# Substitutions in a nanobody against a Bosea DUF4326 protein

The site on this target, a DUF4326 domain-containing protein from Bosea, mixed nonpolar and aromatic side chains with acidic and basic ones across its helices and loops. A binder had to cover the greasy surface without cutting nearby polar groups off from partners or water. All structures and outcomes here were computed, and none was confirmed by experiment.

Target sequence: MSAPIRLQLSRRKGFDLQAVSQATNGLDAINVARPSILGNPFIVGTHGTRAECVRLFLAICDGLVPLTLGDGVFEAARAYPYVVEAQTRRLKGKNLACWCTRPKPGEADLCHAAVLLGWVNNDDVETRRAALLPICEAVR

Starting nanobody: DVQLQESGGGLVQAGGSLRLSCAASGSSIRKYIAGWWRQAPGKEREFVARIGLLGRTDLADSVKGRFTISIDSAENTLALQMNRLKPEDTAVYYCFAELPNSYWGQGTQVTVSS

The predicted pose of the binder on its target:
């Protein structure tokens, strides 16, 4: 069985996420871009650069950001880790799709969907840490 | 919905080491932001260490470089390795788990003698 990967959504006429996903590696796909409840609550341009928004996303998921000083986005983000935990059964083993451009070879995929892949497909905290290390280092 | 039980506390000489363990039951510890707080006599409970859902760790400045936190998912346990212990580390150590409700163990005494 192929490993789940991050797919890029497209506005091209005829784009069919499930057909693309199946053709790629035989897996079903889930769109995790906004306005999905699984979307990154930190918006590029509004809350920072792409790297900064992914860094904030990682921090919320680890409980390392104080949420007492945020706006309404920070309050909604407080709930996000347990939303993902409630969804892990549905997300595990699926390709995850977002609008973010795919990374060049050797570069970290600065996309919350790539974070979700490392999260939900690794039951052990140590393997999660290892899987997410390239992203964590790129956004430091 | 998770129950936590600490073990591994005791009396140790300054400079020594202890490893605290926290057994989780009723749910998998990896589903929670999990960690350790401590309370010395006459003081407020203070943060020691935590490990997030993605495996990153956060430690109080007073213990950085000396303490290490880890999860053993197979045994469903949280651990705190405490090295180079100081008398100031004397406290009752509490395991916690949170998402979003907080769950606490009953605590284990650590005493560091001069």
């Amino acid at each position: 069985m192929s490993a789940p990967i991050r797919l890029q959504l497209s506005r091209r006429k005829g784009f069919d996420l499930q057909a693309v996903s199946q053709a790629t590696n035989g897996l079903d796909a889930i769109n995790v871009a906004r306005p999905s409840i699984l979307g990154n609550p930190f918006i590029v341009g509004t809350h920072g650069t792409r790297a900064e928004c992914v860094r904030l996303f990682l921090a919320i998921c680890d409980g390392l950001v104080p949420l007492t000083l945020g706006d309404g986005v920070f309050e909604a983000a407080r709930a996000y880790p347990y939303v993902v935990e409630a969804q892990t059964r549905r997300l595990k083993g699926k390709n995850l799709a977002c609008w973010c451009t795919r990374p060049k070879p050797g570069e970290a995929d600065l996309c919350h969907a790539a974070v979700l892949l490392g999260w939900v497909n690794n039951d052990d905290v140590e393997t999660r840490r290892a899987a997410l290390l390239p992203i964590c280092e790129a956004v430091r | 919905d998770v129950q936590l039980q600490e073990s591994g506390g005791g009396l140790v000489q300054a400079g020594g080491s202890l490893r605290l363990s926290c057994a989780a039951s009723g749910s998998s510890i990896r589903k929670y932001i999990a960690g350790w707080w401590r309370q010395a006599p006459g003081k407020e409970r203070e943060f020691v260490a935590r490990i997030g859902l993605l495996g990153r760790t956060d430690l109080a400045d007073s213990v950085k470089g000396r303490f290490t936190i880890s999860i053993d998912s197979a045994e469903n346990t949280l651990a705190l390795q405490m090295n180079r212990l100081k008398p100031e580390d004397t406290a009752v150590y509490y395991c916690f788990a949170e998402l979003p409700n907080s769950y606490w163990g009953q605590g284990t005494q650590v005493t560091v003698s001069s």

Numbering ran sequentially along each chain rather than by an antibody scheme. At the outset, the binder's CDR2 lay against target Asp62 and its nonpolar neighbours, CDR3 met target Pro81, Tyr82 and Glu85, and CDR1 reached target Asp123. This design served as the first lead.

## Candidate 1: L99P

Swapped into the current lead, L99P was predicted to impair binding. Leu99 in CDR3 had rested against target Pro81, Tyr82 and Glu85, but the proline variant could not be placed reliably. Proline's short ring may have covered less of that patch or constrained the loop.

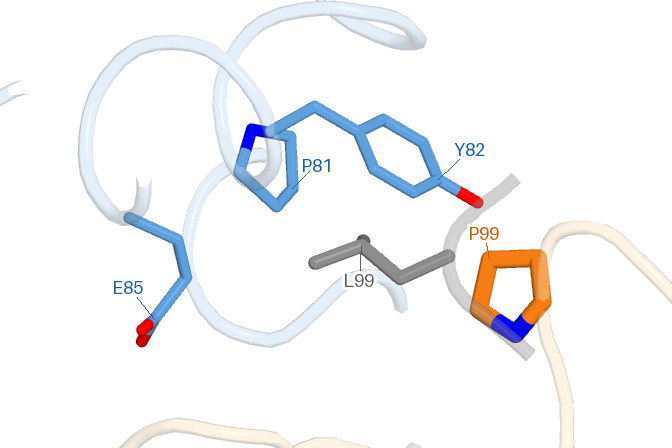
L99P beside target Pro81, Tyr82 and Glu85, with the old side chain gray, the new one orange and target residues blue. Only one of the repeated predictions is pictured each time, with dashes for its possible hydrogen bonds; the text goes by what most predictions agree on, which may be fewer bonds.

## Candidate 2: R56Y

Carrying R56Y, the binder formed a weaker predicted interaction than the current lead. Arg56 in CDR2 had made a salt bridge with target Asp62 and a hydrogen bond to the backbone of target Leu58. No dependable complex emerged with tyrosine, whose rigid ring may have been hard to accommodate.

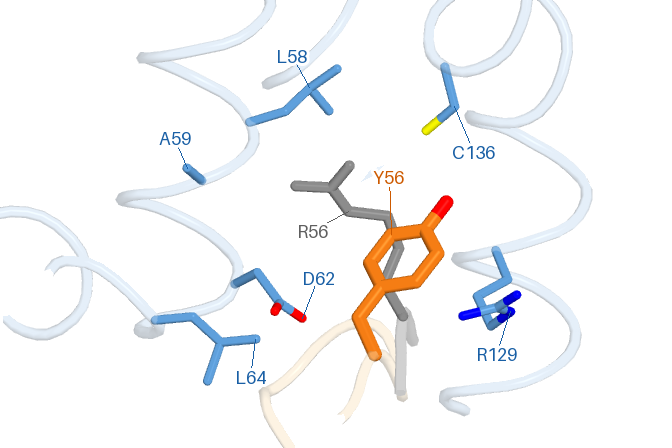
R56Y with target Leu58, Asp62, Leu64 and Arg129.

## Candidate 3: L99F+P100R

With L99F+P100R, affinity was expected to increase, and this candidate became the current lead. In CDR3, Phe99 kept leucine's contacts with target Pro81 and Tyr82, lost the one with Glu85, and added a backbone hydrogen bond to Tyr82. Arg100 leaned on that tyrosine as proline had.

Elsewhere, binder Ile33 reached target Gly63, while binder Leu53 and Leu54 lost touch with target Trp119 and Leu58, respectively. An aromatic ring plausibly suited the proline and tyrosine patch, but neither substitution could be credited alone.

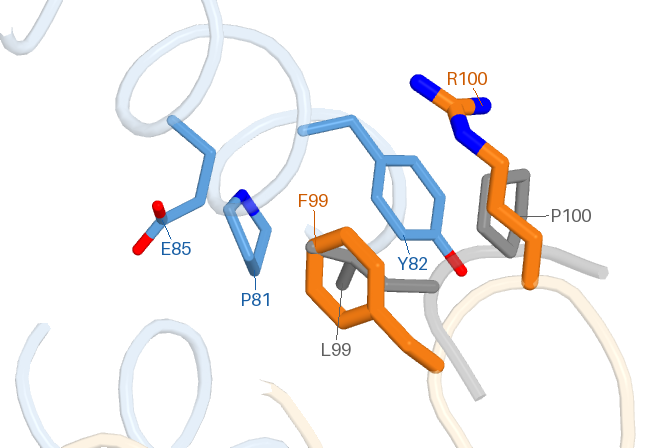
L99F+P100R with target Pro81, Tyr82 and Glu85.

## Candidate 4: L54F

L54F probably impaired binding, judging by the model. Leu54 in CDR2 had nestled among target Cys61, Asp62, Trp119 and Leu132, and the phenylalanine variant's position was uncertain. This largely nonpolar pocket seemed to fit a branched aliphatic side chain better than a broad ring.

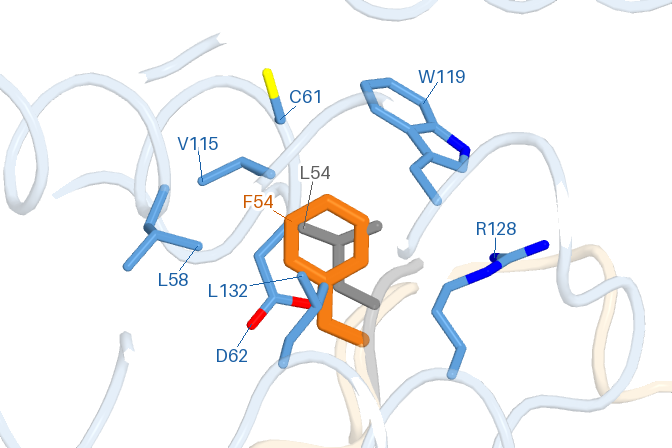
L54F among target Cys61, Asp62, Trp119 and Leu132.

## Candidate 5: G52H

According to the prediction, G52H made the binder worse at holding the target. Gly52 in CDR2 had only grazed target Asp62, Leu64 and Val125, and histidine gave no trustworthy arrangement. The apparent gap may have been too narrow for a ring, or the loop may have needed glycine's flexibility.

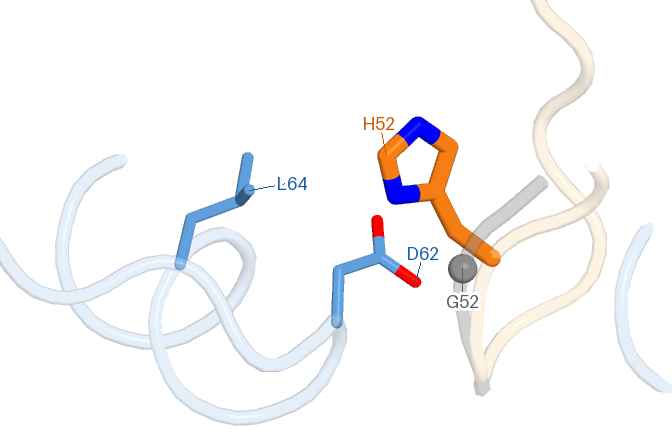
G52H near target Asp62 and Leu64.

## Candidate 6: R56G

Predicted affinity after R56G: improved, making this the current lead. The binder gave up Arg56's salt bridge with target Asp62 and its contact with target Leu64, while Gly56 kept the backbone hydrogen bond to Asp62. Binder Arg30 gained a salt bridge with target Asp124, and the Leu53 backbone regained a bond to Asp62.

The gain came even though binder Leu54, Ser73 and Phe99 lost hydrogen bonds and binder Asp72 drew near the like-charged target Glu126. Removing the side chain perhaps let CDR2 settle more comfortably around Asp62.

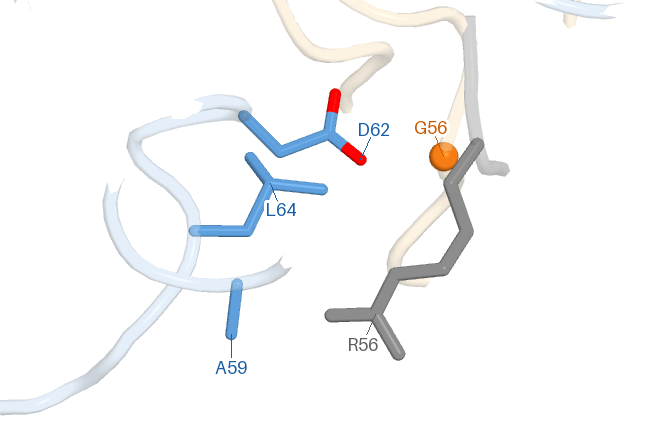
R56G with target Ala59, Asp62 and Leu64.

## Candidate 7: G56K

Introduced into the current lead, G56K lowered computed binding. Lys56 retained the backbone bond to target Asp62 and touched target Leu64, but formed no salt bridge. The hydrogen bonds lost with R56G returned, and the pairing of binder Arg30 with target Asp124 disappeared. A long side chain here seemed to restore the earlier, less favored seating.

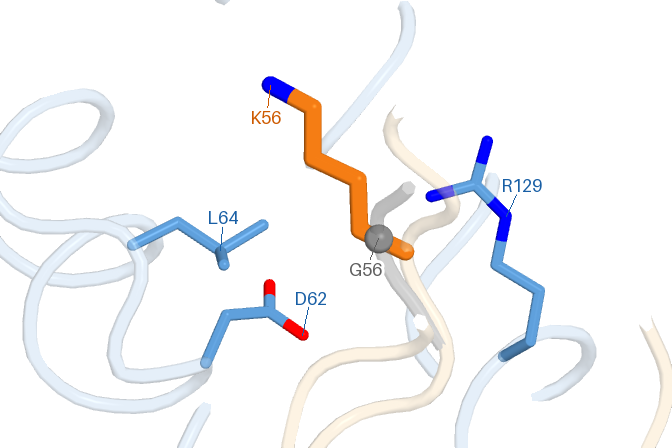
G56K with target Asp62, Leu64 and Arg129.

## Candidate 8: L53W

With L53W, the modelled interaction was far weaker than that of the current lead. Leu53 in CDR2 had hydrogen-bonded through its backbone to target Asp62 and Arg128. The tryptophan variant found no credible placement, perhaps because the bulky indole kept that backbone from approaching its partners.

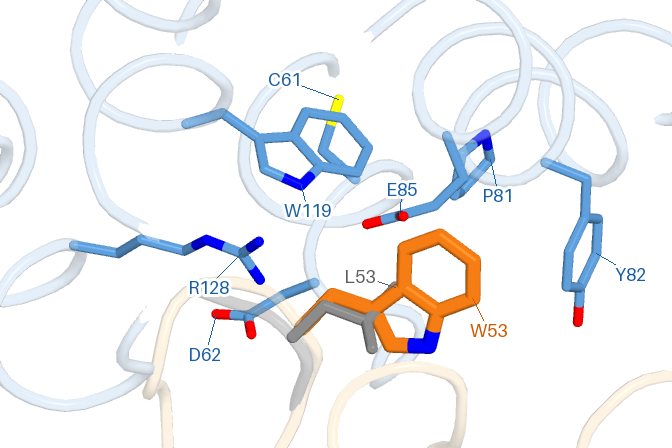
L53W with target Asp62, Trp119 and Arg128.

## Candidate 9: G56Y

In the event of G56Y, affinity was expected to fall sharply. Gly56 had offered only its backbone to target Asp62, and tyrosine again left the complex poorly defined. Glycine had now outperformed arginine, lysine and tyrosine, suggesting that bulk at this position was a burden regardless of charge.

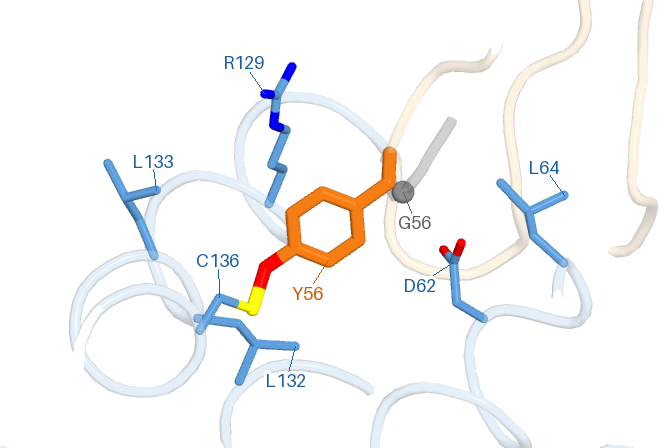
G56Y with target Asp62, Leu64, Arg129 and Leu132.

## Candidate 10: F99W

F99W was predicted to weaken binding. In the current lead, Phe99 lay against target Pro81, Tyr82 and Glu85; Trp99 kept these contacts and added a backbone hydrogen bond to Tyr82. The local contacts therefore did not explain the decline. Farther away, binder Arg30 lost its salt bridge with target Asp124, possibly because the larger ring shifted the binder.

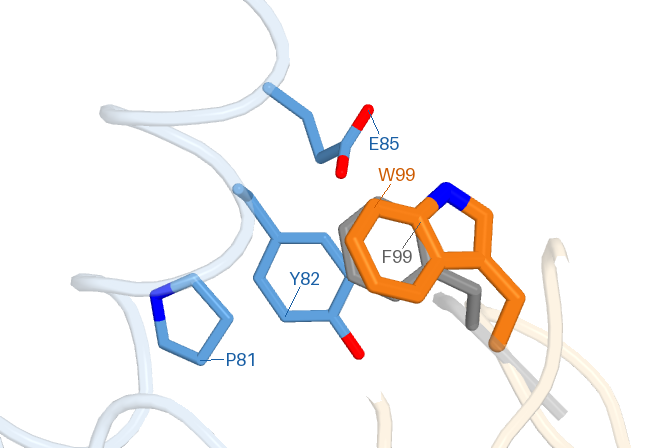
F99W with target Pro81, Tyr82 and Glu85.

## Candidate 11: L54W

By the prediction, L54W left the binder much worse at holding the target. Leu54 had occupied the pocket of target Cys61, Asp62, Trp119 and Leu132, with its backbone bonded to Asp62. Tryptophan, like phenylalanine, yielded no reliable complex, consistent with a pocket too tight for aromatic rings.

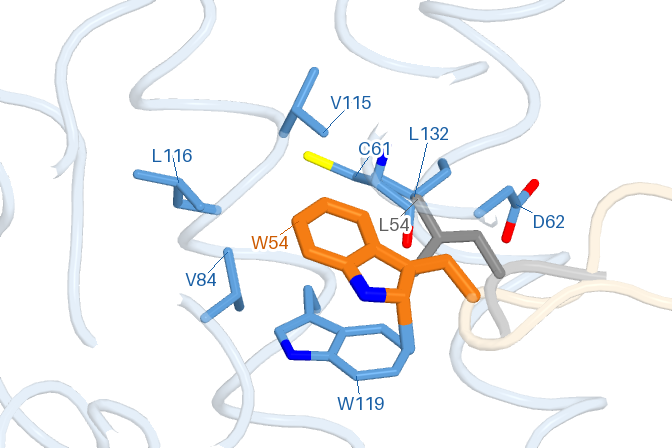
L54W among target Cys61, Asp62, Val115, Trp119 and Leu132.

## Candidate 12: F99G

Computed affinity after F99G: greatly reduced. Glycine removed the ring that had covered target Pro81, Tyr82 and Glu85, and the binder's location became uncertain. Together with the proline and tryptophan results, this suggested that position 99 needed a substantial nonpolar side chain, though not the largest available.

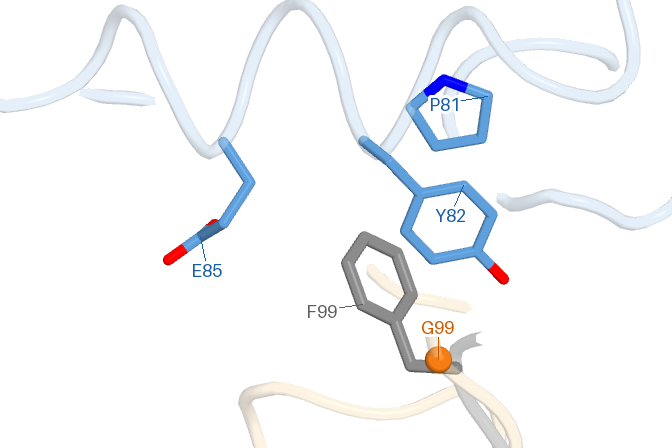
F99G with target Pro81, Tyr82 and Glu85.

## Candidate 13: R50F

Swapped into the current lead, R50F severely impaired predicted binding. Arg50 in CDR2 had lain along target Leu64 and hydrogen-bonded to its backbone. The phenylalanine variant could not be positioned with confidence. Its ring offered nonpolar surface but no hydrogen-bond donor, which may have left the target backbone without a partner.

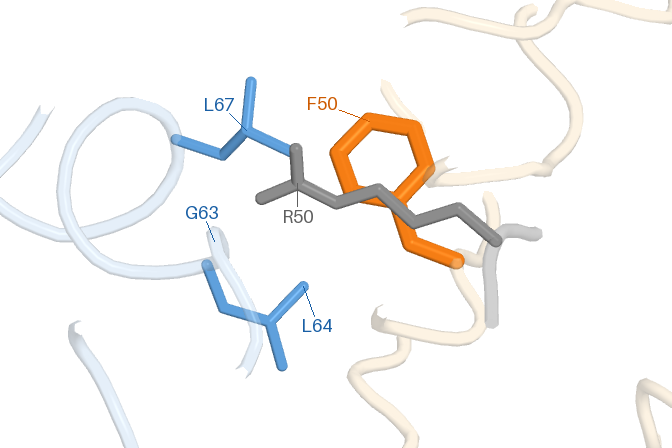
R50F with target Gly63, Leu64 and Leu67.

## Candidate 14: R30S

Carrying R30S, the binder formed a far stronger predicted interaction, and it became the current lead. Arg30 in CDR1 had bonded to the backbone of target Asp123 and made a salt bridge with Asp124. Ser30 instead sat against target Asp124 and Val125, hydrogen-bonding through its hydroxyl to the Val125 backbone and through its own backbone to target Arg128. Binder Leu53 also regained contact with target Trp119.

A small polar residue apparently allowed a closer fit, worth more than the charge pair it replaced.

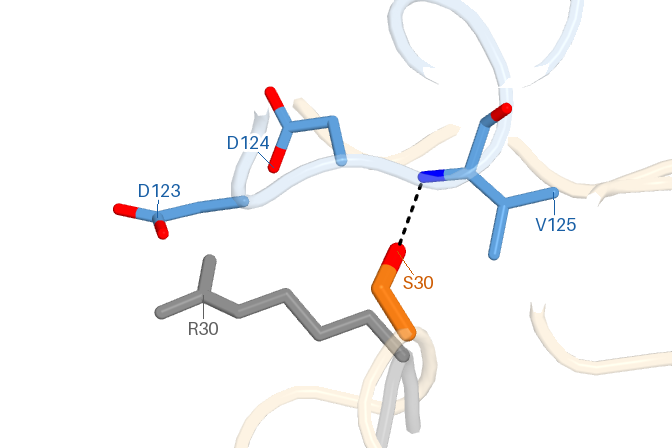
R30S with target Asp123, Asp124 and Val125.

## Candidate 15: S30R+L53R

With S30R+L53R, affinity was expected to drop steeply. The restored Arg30 lost serine's hydrogen bonds, touched target Asp123 and lay near the like-charged target Arg128. Arg53 kept leucine's backbone bonds, but traded target Trp119 for Pro81 and a hydrogen bond to the Cys61 backbone. Framework Ser73 switched its hydrogen bonding from target Glu126 to Asp124.

Undoing R30S could by itself have accounted for a large loss, so the contribution of L53R remained unresolved.

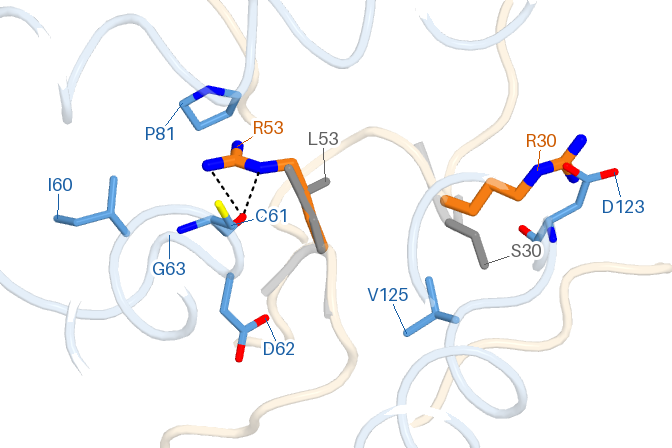
S30R+L53R with target Cys61, Asp62, Pro81, Asp123 and Val125.

## The final design

Candidate 14 was the best overall. It carried R30S+R56G+L99F+P100R, had a confidently modelled interface, and was predicted to bind far better than the starting nanobody.

Final sequence: DVQLQESGGGLVQAGGSLRLSCAASGSSISKYIAGWWRQAPGKEREFVARIGLLGGTDLADSVKGRFTISIDSAENTLALQMNRLKPEDTAVYYCFAEFRNSYWGQGTQVTVSS

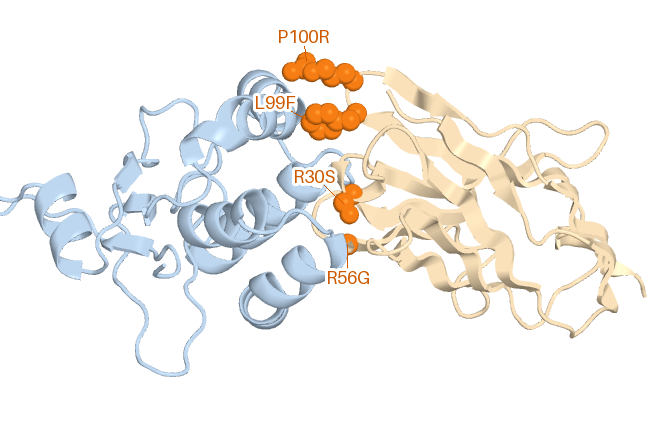
The whole final complex, with the target pale blue, the binder pale orange and side chains that differ from the start as orange spheres.

## What the predictions favored

The predictions favored a compact CDR2 that presented the backbone of binder residues 53 to 56 to target Asp62. Leucine suited position 54, in the pocket lined by target Cys61, Trp119 and Leu132, and position 53, beside Trp119. Glycine was preferred at 52 and 56, and arginine at 50, where it could hydrogen-bond to the target backbone at Leu64.

On the flanks, they favored a small polar serine at binder position 30, against target Asp124, Val125 and Arg128, and a phenylalanine at 99, over target Pro81, Tyr82 and Glu85. Arg100 accompanied that phenylalanine, but its own value was never isolated.

The changes to avoid were aromatic rings at the tested CDR2 positions, proline, glycine or tryptophan at 99, and long basic side chains at 30 or 56. Although the site offered acidic partners, predicted binding improved at both of these positions when a salt-bridging arginine gave way to a small residue.